Reading a nanobody interface on a bacterial prolyl isomerase

How does a small antibody domain hold a site that is greasy in the middle and charged around the edge? Aromatic side chains need close-fitting nonpolar partners, while arginines need acids or other polar groups, and one loop may have to serve both. The target is a bacterial peptidyl-prolyl cis-trans isomerase, an enzyme that helps peptide bonds before proline switch between their cis and trans forms. The binder is a nanobody, a single antibody domain that makes contact mainly through three loops, CDR1, CDR2 and CDR3. Every structure and every change in binding described here is computed; none has been measured.

Target sequence: MQEIGATKSINVPKRKPMPKAPADVAGPPADAQVTASGLASKVLKKGDGGKRPQLTDVVTVHYTGWQTNGKGFDSSVARGKPATFPLNRVIAGWSEGVQLMTIGEERRFWIPENLAYKGRQGAPQGMLVFDVELLEIK
Starting nanobody: QVKLEESGGGLVQAGGSLRLSCAASGRIDGISAMGWFRQTPGKERELVAAIKWVTDTTHYADSVKGRFTISRDNAKSTVYLQMNSLKPEDTAVYYCAAFKLIADDIYWGPGTQVTVSS

Modelled complex:
């Protein structure tokens, strides 16, 4: 049996499998919460019930994103390390949606195209589905 | 933020090969993809090749398919562009780019000149 030796790095997290798409990846279920913008979401794991991020905050998350056909396009879980974003410099669905969360919460978002990449060539097209775990608010 | 440094450019005869390298450093968490663009004077940058960071899915411009190969080194946050069967039309400044898809951000390197003589 042959090991993959190219990943013996001291400073790069080992890559993990892309998380499987959720059963409801094709669209928001009937019990999803829907805001006025059309953003749909569902709590998967309750957070601490405390502070929620503000638009001016920096957040640390684990996330995975899929298209509605189940094809994954990005994941901090697969990279093996959380990611950090200024909340006012992300796609609109994230800016709105992550502000609904408390630390420790896991939440699934169904983000309409107008709150994501708006059809921009080279970006994932259509409605996008994200699982997001809020780890830290800075 | 993200700092990108290219290397490997230079002068080469038509039909020859070059290998470009791009090392990423700084705030590299959240990088979704890296790639190469090229630009000739008076024209906009055009995408040459890209690789998604977690899936290793690649994309190539039609003009370079079968001749160029993009790859990455997990250990060094580095991407490479192997350019084979070079043509004078490939002459350009080649720019490394890193994409943070969630942040809708693109970071650029300073560029490296590739010149293919006939």
């Amino acid at each position: 049996m042959q090991e993959i030796g190219a990943t013996k790095s001291i400073n790069v997290p080992k890559r993990k499998p892309m998380p499987k798409a959720p059963a409801d990846v094709a669209g928001p279920p009937a019990d999803a919460q829907v805001t006025a913008s059309g953003l749909a979401s569902k709590v998967l794991k309750k957070g601490d019930g405390g502070k929620r991020p503000q638009l001016t905050d920096v957040v640390t998350v684990h996330y995975t994103g899929w298209q509605t056909n189940g094809k994954g396009f990005d994941s901090s879980v697969a990279r093996g390390k959380p990611a950090t974003f200024p909340l006012n410099r992300v796609i609109a669905g994230w800016s709105e949606g992550v502000q609904l969360m408390t630390i420790g919460e896991e939440r699934r978002f169904w983000i309409p195209e107008n709150l994501a990449y708006k059809g921009r060539q080279g970006a994932p097209q259509g409605m996008l589905v994200f699982d997001v775990e809020l780890l830290e608010i800075k | 933020q993200v700092k990108l440094e290219e290397s490997g450019g230079g002068l080469v005869q038509a039909g020859g090969s070059l290998r470009l390298s791009c090392a990423a450093s700084g705030r590299i968490d959240g990088i979704s993809a890296m790639g190469w663009f090229r630009q000739t004077p008076g024209k906009e940058r055009e995408l040459v090749a890209a690789i998604k960071w977690v899936t290793d899915t690649t994309h190539y411009a039609d003009s370079v398919k079968g001749r160029f190969t993009i790859s990455r080194d997990n250990a060094k946050s580095t991407v490479y562009l192997q350019m084979n069967s070079l043509k004078p039309e490939d002459t350009a400044v080649y720019y490394c780019a890193a994409f943070k898809l969630i942040a809708d951000d693109i970071y650029w390197g300073p560029g490296t000149q590739v010149t293919v003589s006939s």

Residues are numbered sequentially along each chain, not by an antibody scheme. On the target, Tyr63, Phe73, Phe85, Trp94, Tyr117 and Phe130 supply the greasy surface, and Arg15, Arg89 and Arg120 supply positive charge. In the starting nanobody, Leu101 and Ile102 of CDR3 lie against the aromatics. Asp56 of CDR2 pairs with Arg15, while Asp104 and Asp105 of CDR3 pair with Arg120 and Arg89. Each mutant below is compared with the template, meaning the best design so far.

1. Q: What does glutamine in place of Ile31, in CDR1, do? A: Predicted affinity is essentially unchanged, and the template stays as it is. In the template, the backbone of Ile31 hydrogen-bonds to target Arg79; in the mutant, Gln31 has only marginal contact with that arginine. Nearby, binder Asp29 leaves Ala83 and Thr84 and forms a salt bridge with target Lys81. That new charge pair may offset what is lost.

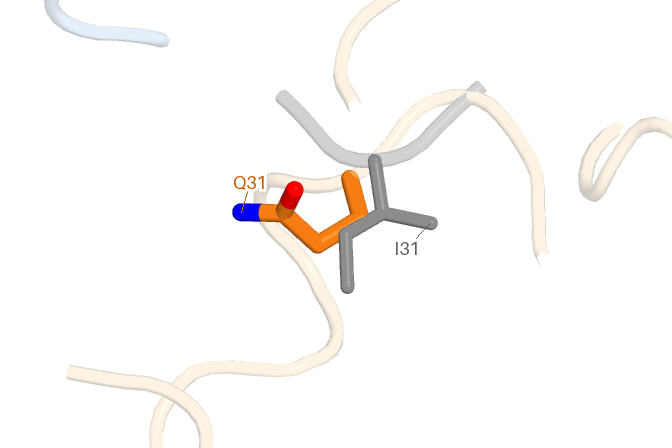
Glutamine in place of Ile31, with the old side chain gray, the new one orange and the target's residues blue, though none is close enough to be drawn. Only one of the repeated predictions is pictured each time, with dashes for its possible hydrogen bonds; the text follows the consensus of the predictions, so the two can differ.

2. Q: What if glutamine takes the place of Asp104, an acid in CDR3? A: This edit too leaves predicted affinity about where it was, and it is not kept. Asp104 forms a salt bridge with target Arg120. Gln104 has no charge but still hydrogen-bonds to Arg120, and it also rests against Ile91. The remaining polar link probably makes up for the missing charge.

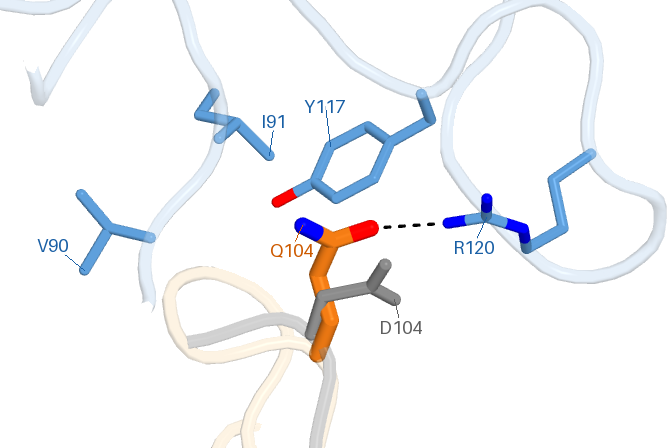
Glutamine in place of Asp104, near target residues Val90, Ile91, Tyr117 and Arg120.

3. Q: How does CDR1 take lysine in place of Ser32? A: Badly: predicted affinity is much lower, and the template stands. Ser32 hydrogen-bonds to target Asp74. For Lys32 the modelling settles on no trustworthy placement, so its contacts cannot be read. An acid such as Asp74 might be expected to welcome a positive charge, so the contacts do not explain this result.

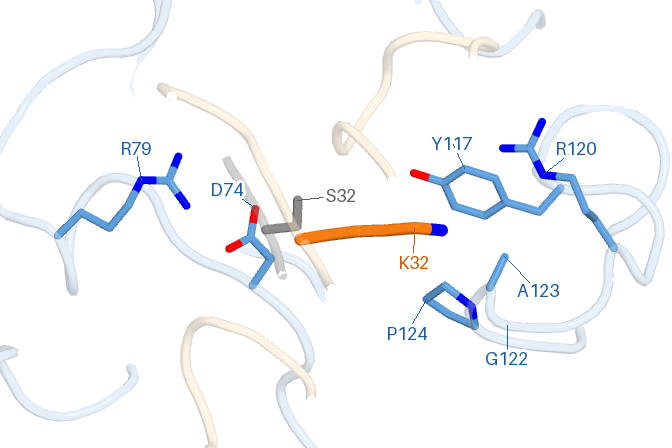
Lysine in place of Ser32, with target residues including Asp74, Arg79 and Tyr117.

4. Q: What do two CDR3 edits do together, proline in place of Ile102 and glutamate in place of Asp105? A: Predicted affinity increases, and this mutant becomes the template. Ile102 touches Tyr63, Phe85, Val90, Trp94 and Phe130 of the target. Pro102 touches Phe85, Val90, Ile91 and Trp94, keeps the backbone pairing with Ile91 and adds a backbone hydrogen bond to Tyr117. Glu105 keeps the salt bridge with Arg89. The whole nanobody also shifts, bringing Asp29 to Lys81 and framework Phe37 to Gln121. The added backbone bond may help, but the two edits were not tested apart, so neither can claim the gain.

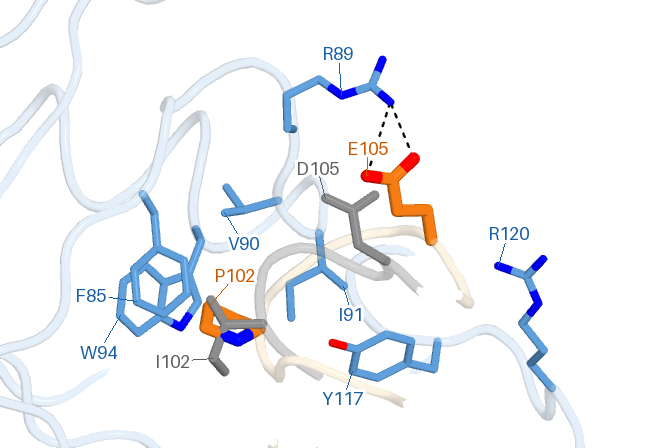
Proline in place of Ile102 and glutamate in place of Asp105, near target residues including Phe85, Arg89, Trp94 and Tyr117.

5. Q: Can CDR2 use a large aromatic, tryptophan in place of Thr55? A: Predicted affinity decreases sharply, so the edit is dropped. Thr55 sits against target Met18. Trp55 reaches both Met18 and Ala78, but its neighbor Val54 loses Met18. The side chain's bulk may be the cost, although the listed contacts alone do not account for so large a fall.

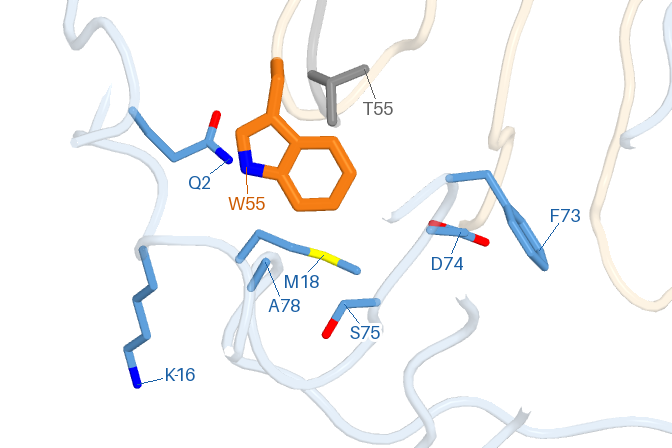
Tryptophan in place of Thr55, near target residues including Met18, Phe73, Asp74 and Ala78.

6. Q: Does threonine in place of Ile28, in CDR1, matter? A: Hardly: predicted affinity holds level, and the template is kept. Neither Ile28 nor Thr28 has a steady contact with the target. An edit made away from the interface would be expected to have little direct effect.

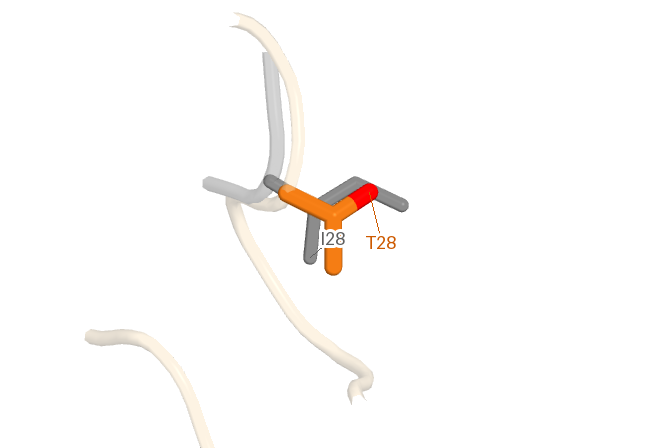
Threonine in place of Ile28, with no target residue close enough to be drawn.

7. Q: At the CDR3 position that now holds proline, what does tyrosine in place of Pro102 do? A: Predicted affinity is lower, and Pro102 stays. Tyr102 touches Tyr63, Ala83, Phe85 and Trp94 of the target and keeps the backbone pairing with Ile91. It gives up Val90 and the backbone hydrogen bond to Tyr117. Around it, Ala103 loses its own backbone bond to Tyr117, and Asp104 loses its backbone pairing with Arg89. The larger side chain may be disturbing how the loop sits.

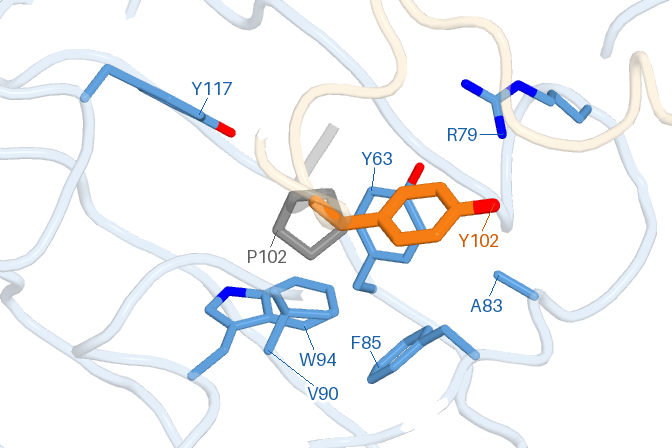
Tyrosine in place of Pro102, near target residues including Tyr63, Phe85, Trp94 and Tyr117.

8. Q: What does one extra carbon do in CDR2, with isoleucine in place of Val54? A: No real change in predicted affinity, so the template remains. Val54 lies against Met18, Asp74 and Arg79 of the target. Ile54 keeps Met18 and Arg79, exchanges Asp74 for Arg15, and gains a backbone hydrogen bond to Arg15. The two side chains are close in size and equally nonpolar, which probably explains the tie.

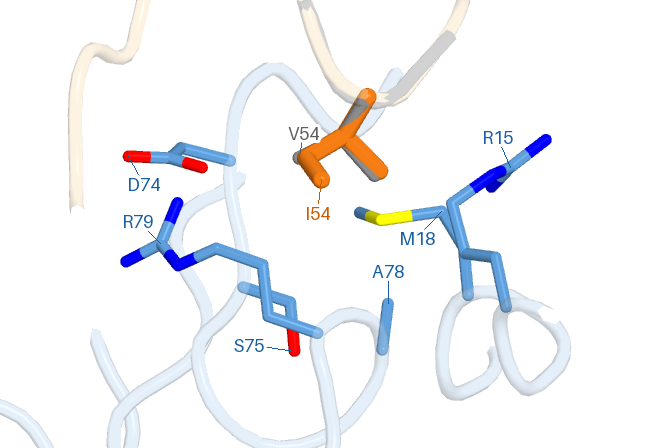
Isoleucine in place of Val54, near target residues including Arg15, Met18, Asp74 and Arg79.

9. Q: What happens when tyrosine in place of Ser32 is combined with alanine in place of Thr55? A: Predicted affinity decreases, and neither edit is kept. Ser32 both hydrogen-bonds to and rests against Asp74; Tyr32 turns instead to Phe73, Ala123 and Pro124. Ala55 has no steady contact, whereas Thr55 touches Met18. The nanobody shifts, and Phe37, Lys52 and Val54 each lose a contact. Losing the polar link to Asp74 may contribute, but the pair cannot be separated.

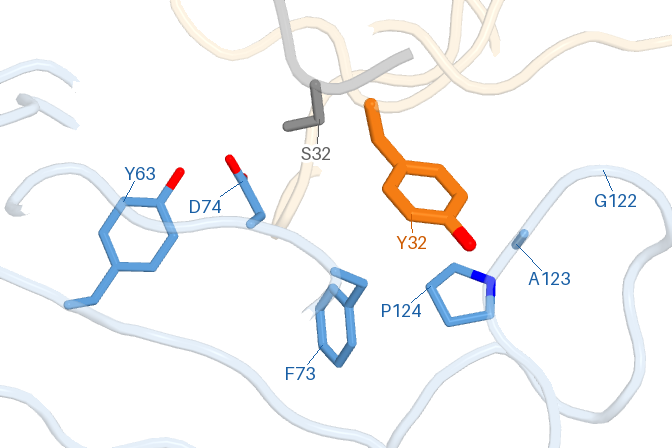
Tyrosine in place of Ser32, near target residues including Phe73, Asp74, Ala123 and Pro124.

10. Q: Is the charge needed in CDR3, or will glutamine in place of Glu105 do? A: Predicted affinity stays about the same, and the template keeps Glu105. The salt bridge with target Arg89 disappears, leaving Gln105 only slight contact with Arg89 and Arg120. Neighboring Asp104 now lies against Arg89 and adds a backbone hydrogen bond to Arg120. The nearby acid may be covering for the lost charge.

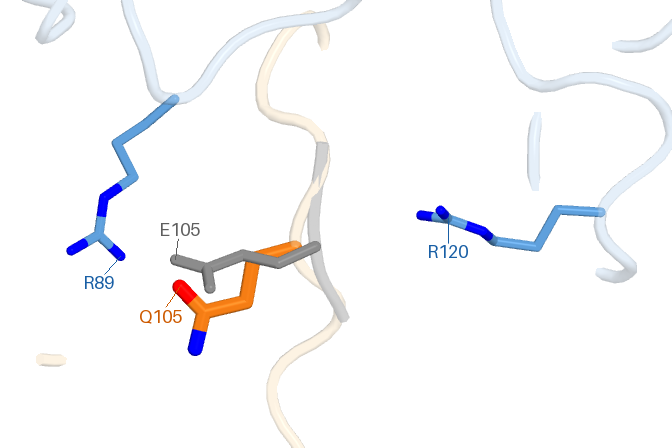
Glutamine in place of Glu105, near target residues Arg89 and Arg120.

11. Q: What if the CDR2 side chain turns polar, with asparagine in place of Val54? A: Predicted affinity is far lower, and Val54 stays. The template's valine rests against Met18, Asp74 and Arg79, but the mutant's modelled placement is too uncertain to read. Asparagine is near valine in size but polar, so a poor match with nonpolar Met18 is a plausible reason.

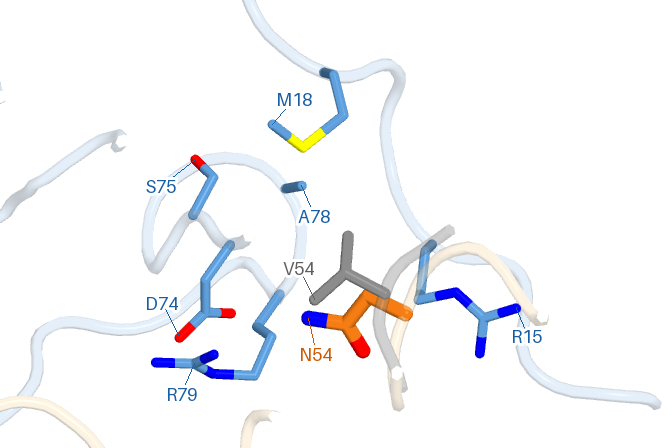
Asparagine in place of Val54, laid onto the earlier design's pose, near target residues including Arg15, Met18, Asp74 and Arg79.

12. Q: And a large aromatic at the same spot, tyrosine in place of Val54? A: Again predicted affinity drops steeply, and the template is unchanged. No reliable placement emerges for Tyr54, so the fate of the contacts with Met18, Asp74 and Arg79 is unknown. Tyrosine is much larger than valine or isoleucine, and the space here may not admit it.

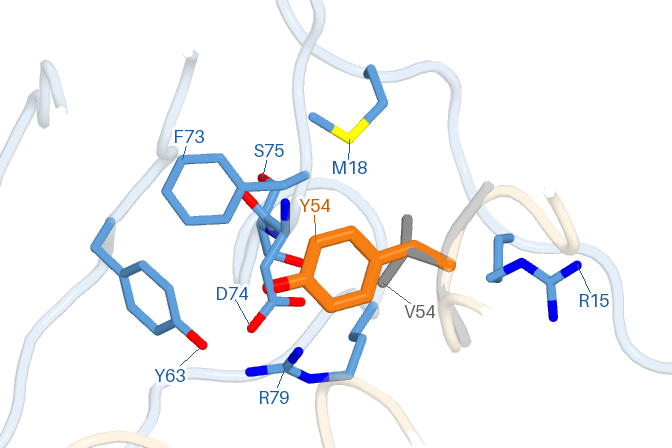
Tyrosine in place of Val54, laid onto the earlier design's pose, near target residues including Arg15, Met18, Phe73 and Arg79.

13. Q: Can CDR2 trade an acid for a ring, phenylalanine in place of Asp56? A: Predicted affinity falls a long way, and Asp56 is retained. Asp56 forms a salt bridge with target Arg15, and the model gives no dependable position for Phe56. Phenylalanine cannot balance that positive charge, which also has the binder's own Arg72 close by; this is the likeliest reason for the loss.

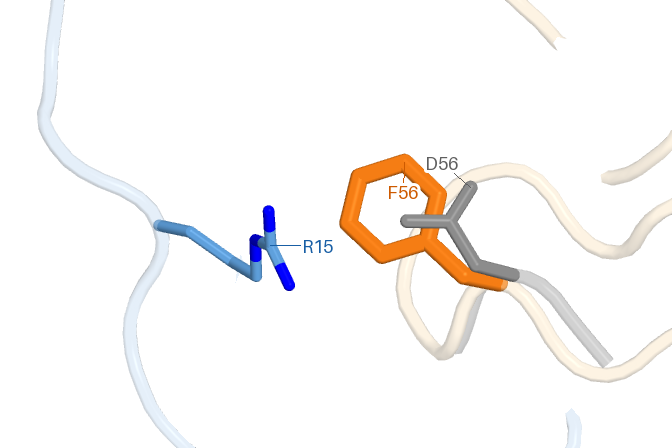
Phenylalanine in place of Asp56, near target residue Arg15.

14. Q: What does a longer, charged side chain do in CDR3, glutamate in place of Ala103? A: Predicted affinity barely moves, and the template keeps Ala103. The backbone of residue 103 hydrogen-bonds to target Tyr117 in both designs, and Glu103 also rests against Phe85. Because the main link runs through the backbone, the side chain may matter little.

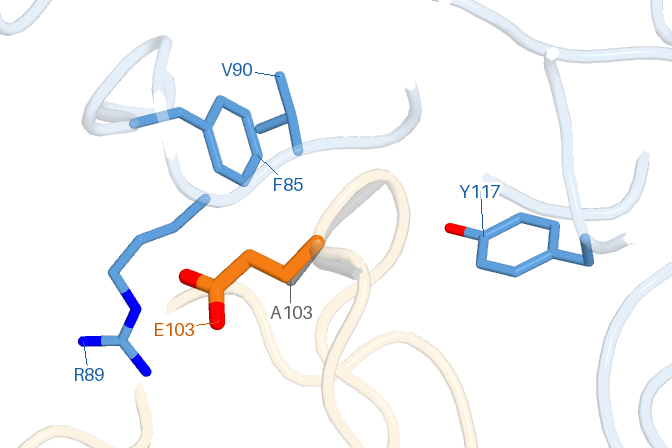
Glutamate in place of Ala103, near target residues Phe85, Arg89, Val90 and Tyr117.

15. Q: What does tyrosine in place of Lys52, in CDR2, do? A: Predicted affinity increases, and Tyr52 joins the template. Lys52 lies against target Phe73. Tyr52 keeps that contact, adds Pro124, and its side chain hydrogen-bonds to the backbone of Gly122. The one loss is between Pro102 and Val90. An aromatic ring with a polar end suits both the greasy and the polar neighbors, which may be the source of the gain.

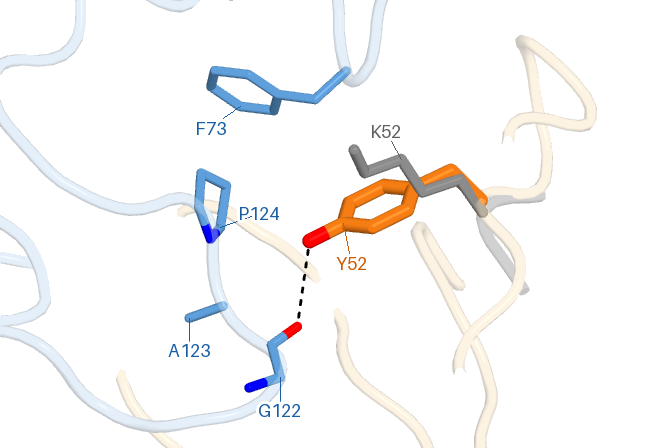
Tyrosine in place of Lys52, near target residues Phe73, Gly122, Ala123 and Pro124.

16. Q: What do proline in place of Ser32, in CDR1, and threonine in place of Ile106, in CDR3, do together? A: Predicted affinity is much lower, and both edits are discarded. Pro32 still touches Asp74 but loses the hydrogen bond, since its side chain has no polar group. Thr106 hydrogen-bonds to Arg120, where Ile106 only rests against it. Pro102 loses Ile91, and Asp104 loses Val90. The missing bond to Asp74 may matter, but the blame cannot be divided.

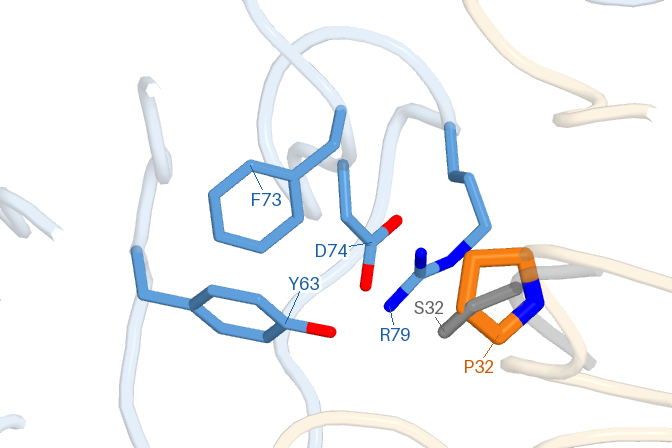
Proline in place of Ser32, near target residues Tyr63, Phe73, Asp74 and Arg79.

17. Q: Does more nonpolar surface help in CDR2, with isoleucine in place of Thr57? A: No, predicted affinity decreases, and Thr57 stays. Thr57 only grazes target Lys71, while Ile57 lies against both Lys71 and Phe73. Elsewhere, Leu101 loses Phe73, Ala103 loses its backbone bond to Tyr117, and Asp104 loses Val90. The new contact seems to come at the expense of CDR3.

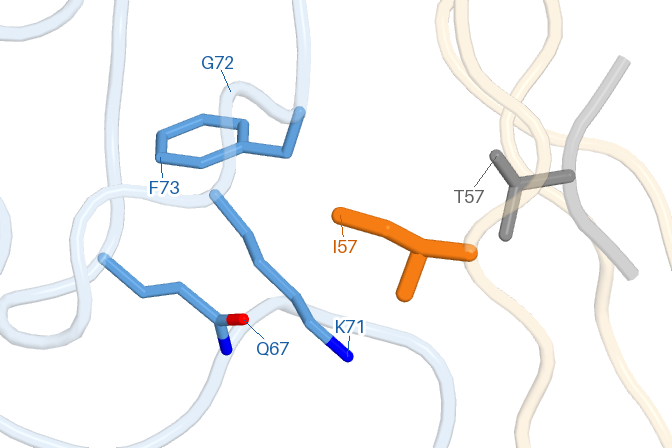
Isoleucine in place of Thr57, near target residues Gln67, Lys71, Gly72 and Phe73.

18. Q: What does an aromatic ring do in CDR3, phenylalanine in place of Leu101? A: Predicted affinity is much higher, and Phe101 enters the template. Leu101 touches Phe73, Tyr117 and Pro124 and makes a backbone hydrogen bond to Tyr63. Phe101 keeps all of these and adds Ala123, while Pro102 regains Val90. A larger, flat nonpolar side chain probably suits this aromatic surface better.

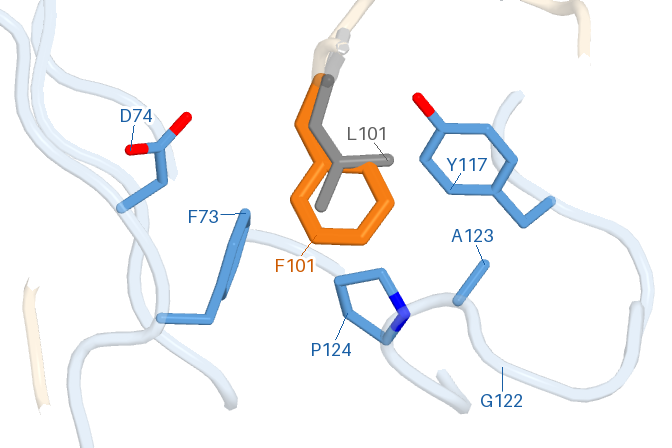
Phenylalanine in place of Leu101, near target residues including Phe73, Tyr117, Ala123 and Pro124.

This last mutant is the best design overall. It differs from the starting nanobody by Tyr52, Phe101, Pro102 and Glu105, and its predicted affinity is much higher. Whether it binds in reality is unknown.

Final nanobody: QVKLEESGGGLVQAGGSLRLSCAASGRIDGISAMGWFRQTPGKERELVAAIYWVTDTTHYADSVKGRFTISRDNAKSTVYLQMNSLKPEDTAVYYCAAFKFPADEIYWGPGTQVTVSS

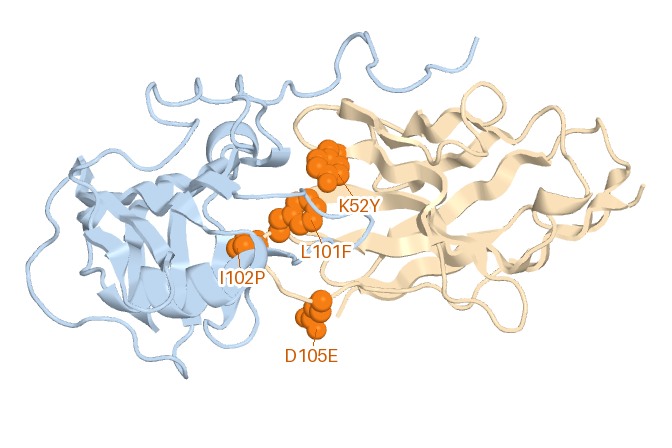
The whole final complex, with the target pale blue, the binder pale orange and the side chains that differ from the start shown as orange spheres.

What does this target want from a binder? The predictions favor a nonpolar core in CDR3. Position 101 does best with phenylalanine against Phe73 and Tyr117. At position 102, proline is favored over tyrosine; its advantage over the original isoleucine is less certain, because it arrived together with Glu105. In CDR2, tyrosine at 52 serves both Phe73 and the backbone of Gly122. Position 54 needs a modest aliphatic side chain, valine or isoleucine, and neither asparagine nor tyrosine is a good substitute.

Around this core, the predictions favor keeping Asp56 opposite Arg15. Ser32 is also best left alone: lysine is costly there, and tyrosine and proline appear only in losing pairs. Thr55 should not become tryptophan, nor Thr57 isoleucine. Positions 28, 31, 103, 104 and 105 each tolerate the single edit tried from their template, so a salt bridge at 104 or 105 looks replaceable, at least one at a time. The broader lesson is to fit the aromatic surface closely, keep the acid that faces Arg15, and distrust added bulk or new contacts that unsettle neighboring ones.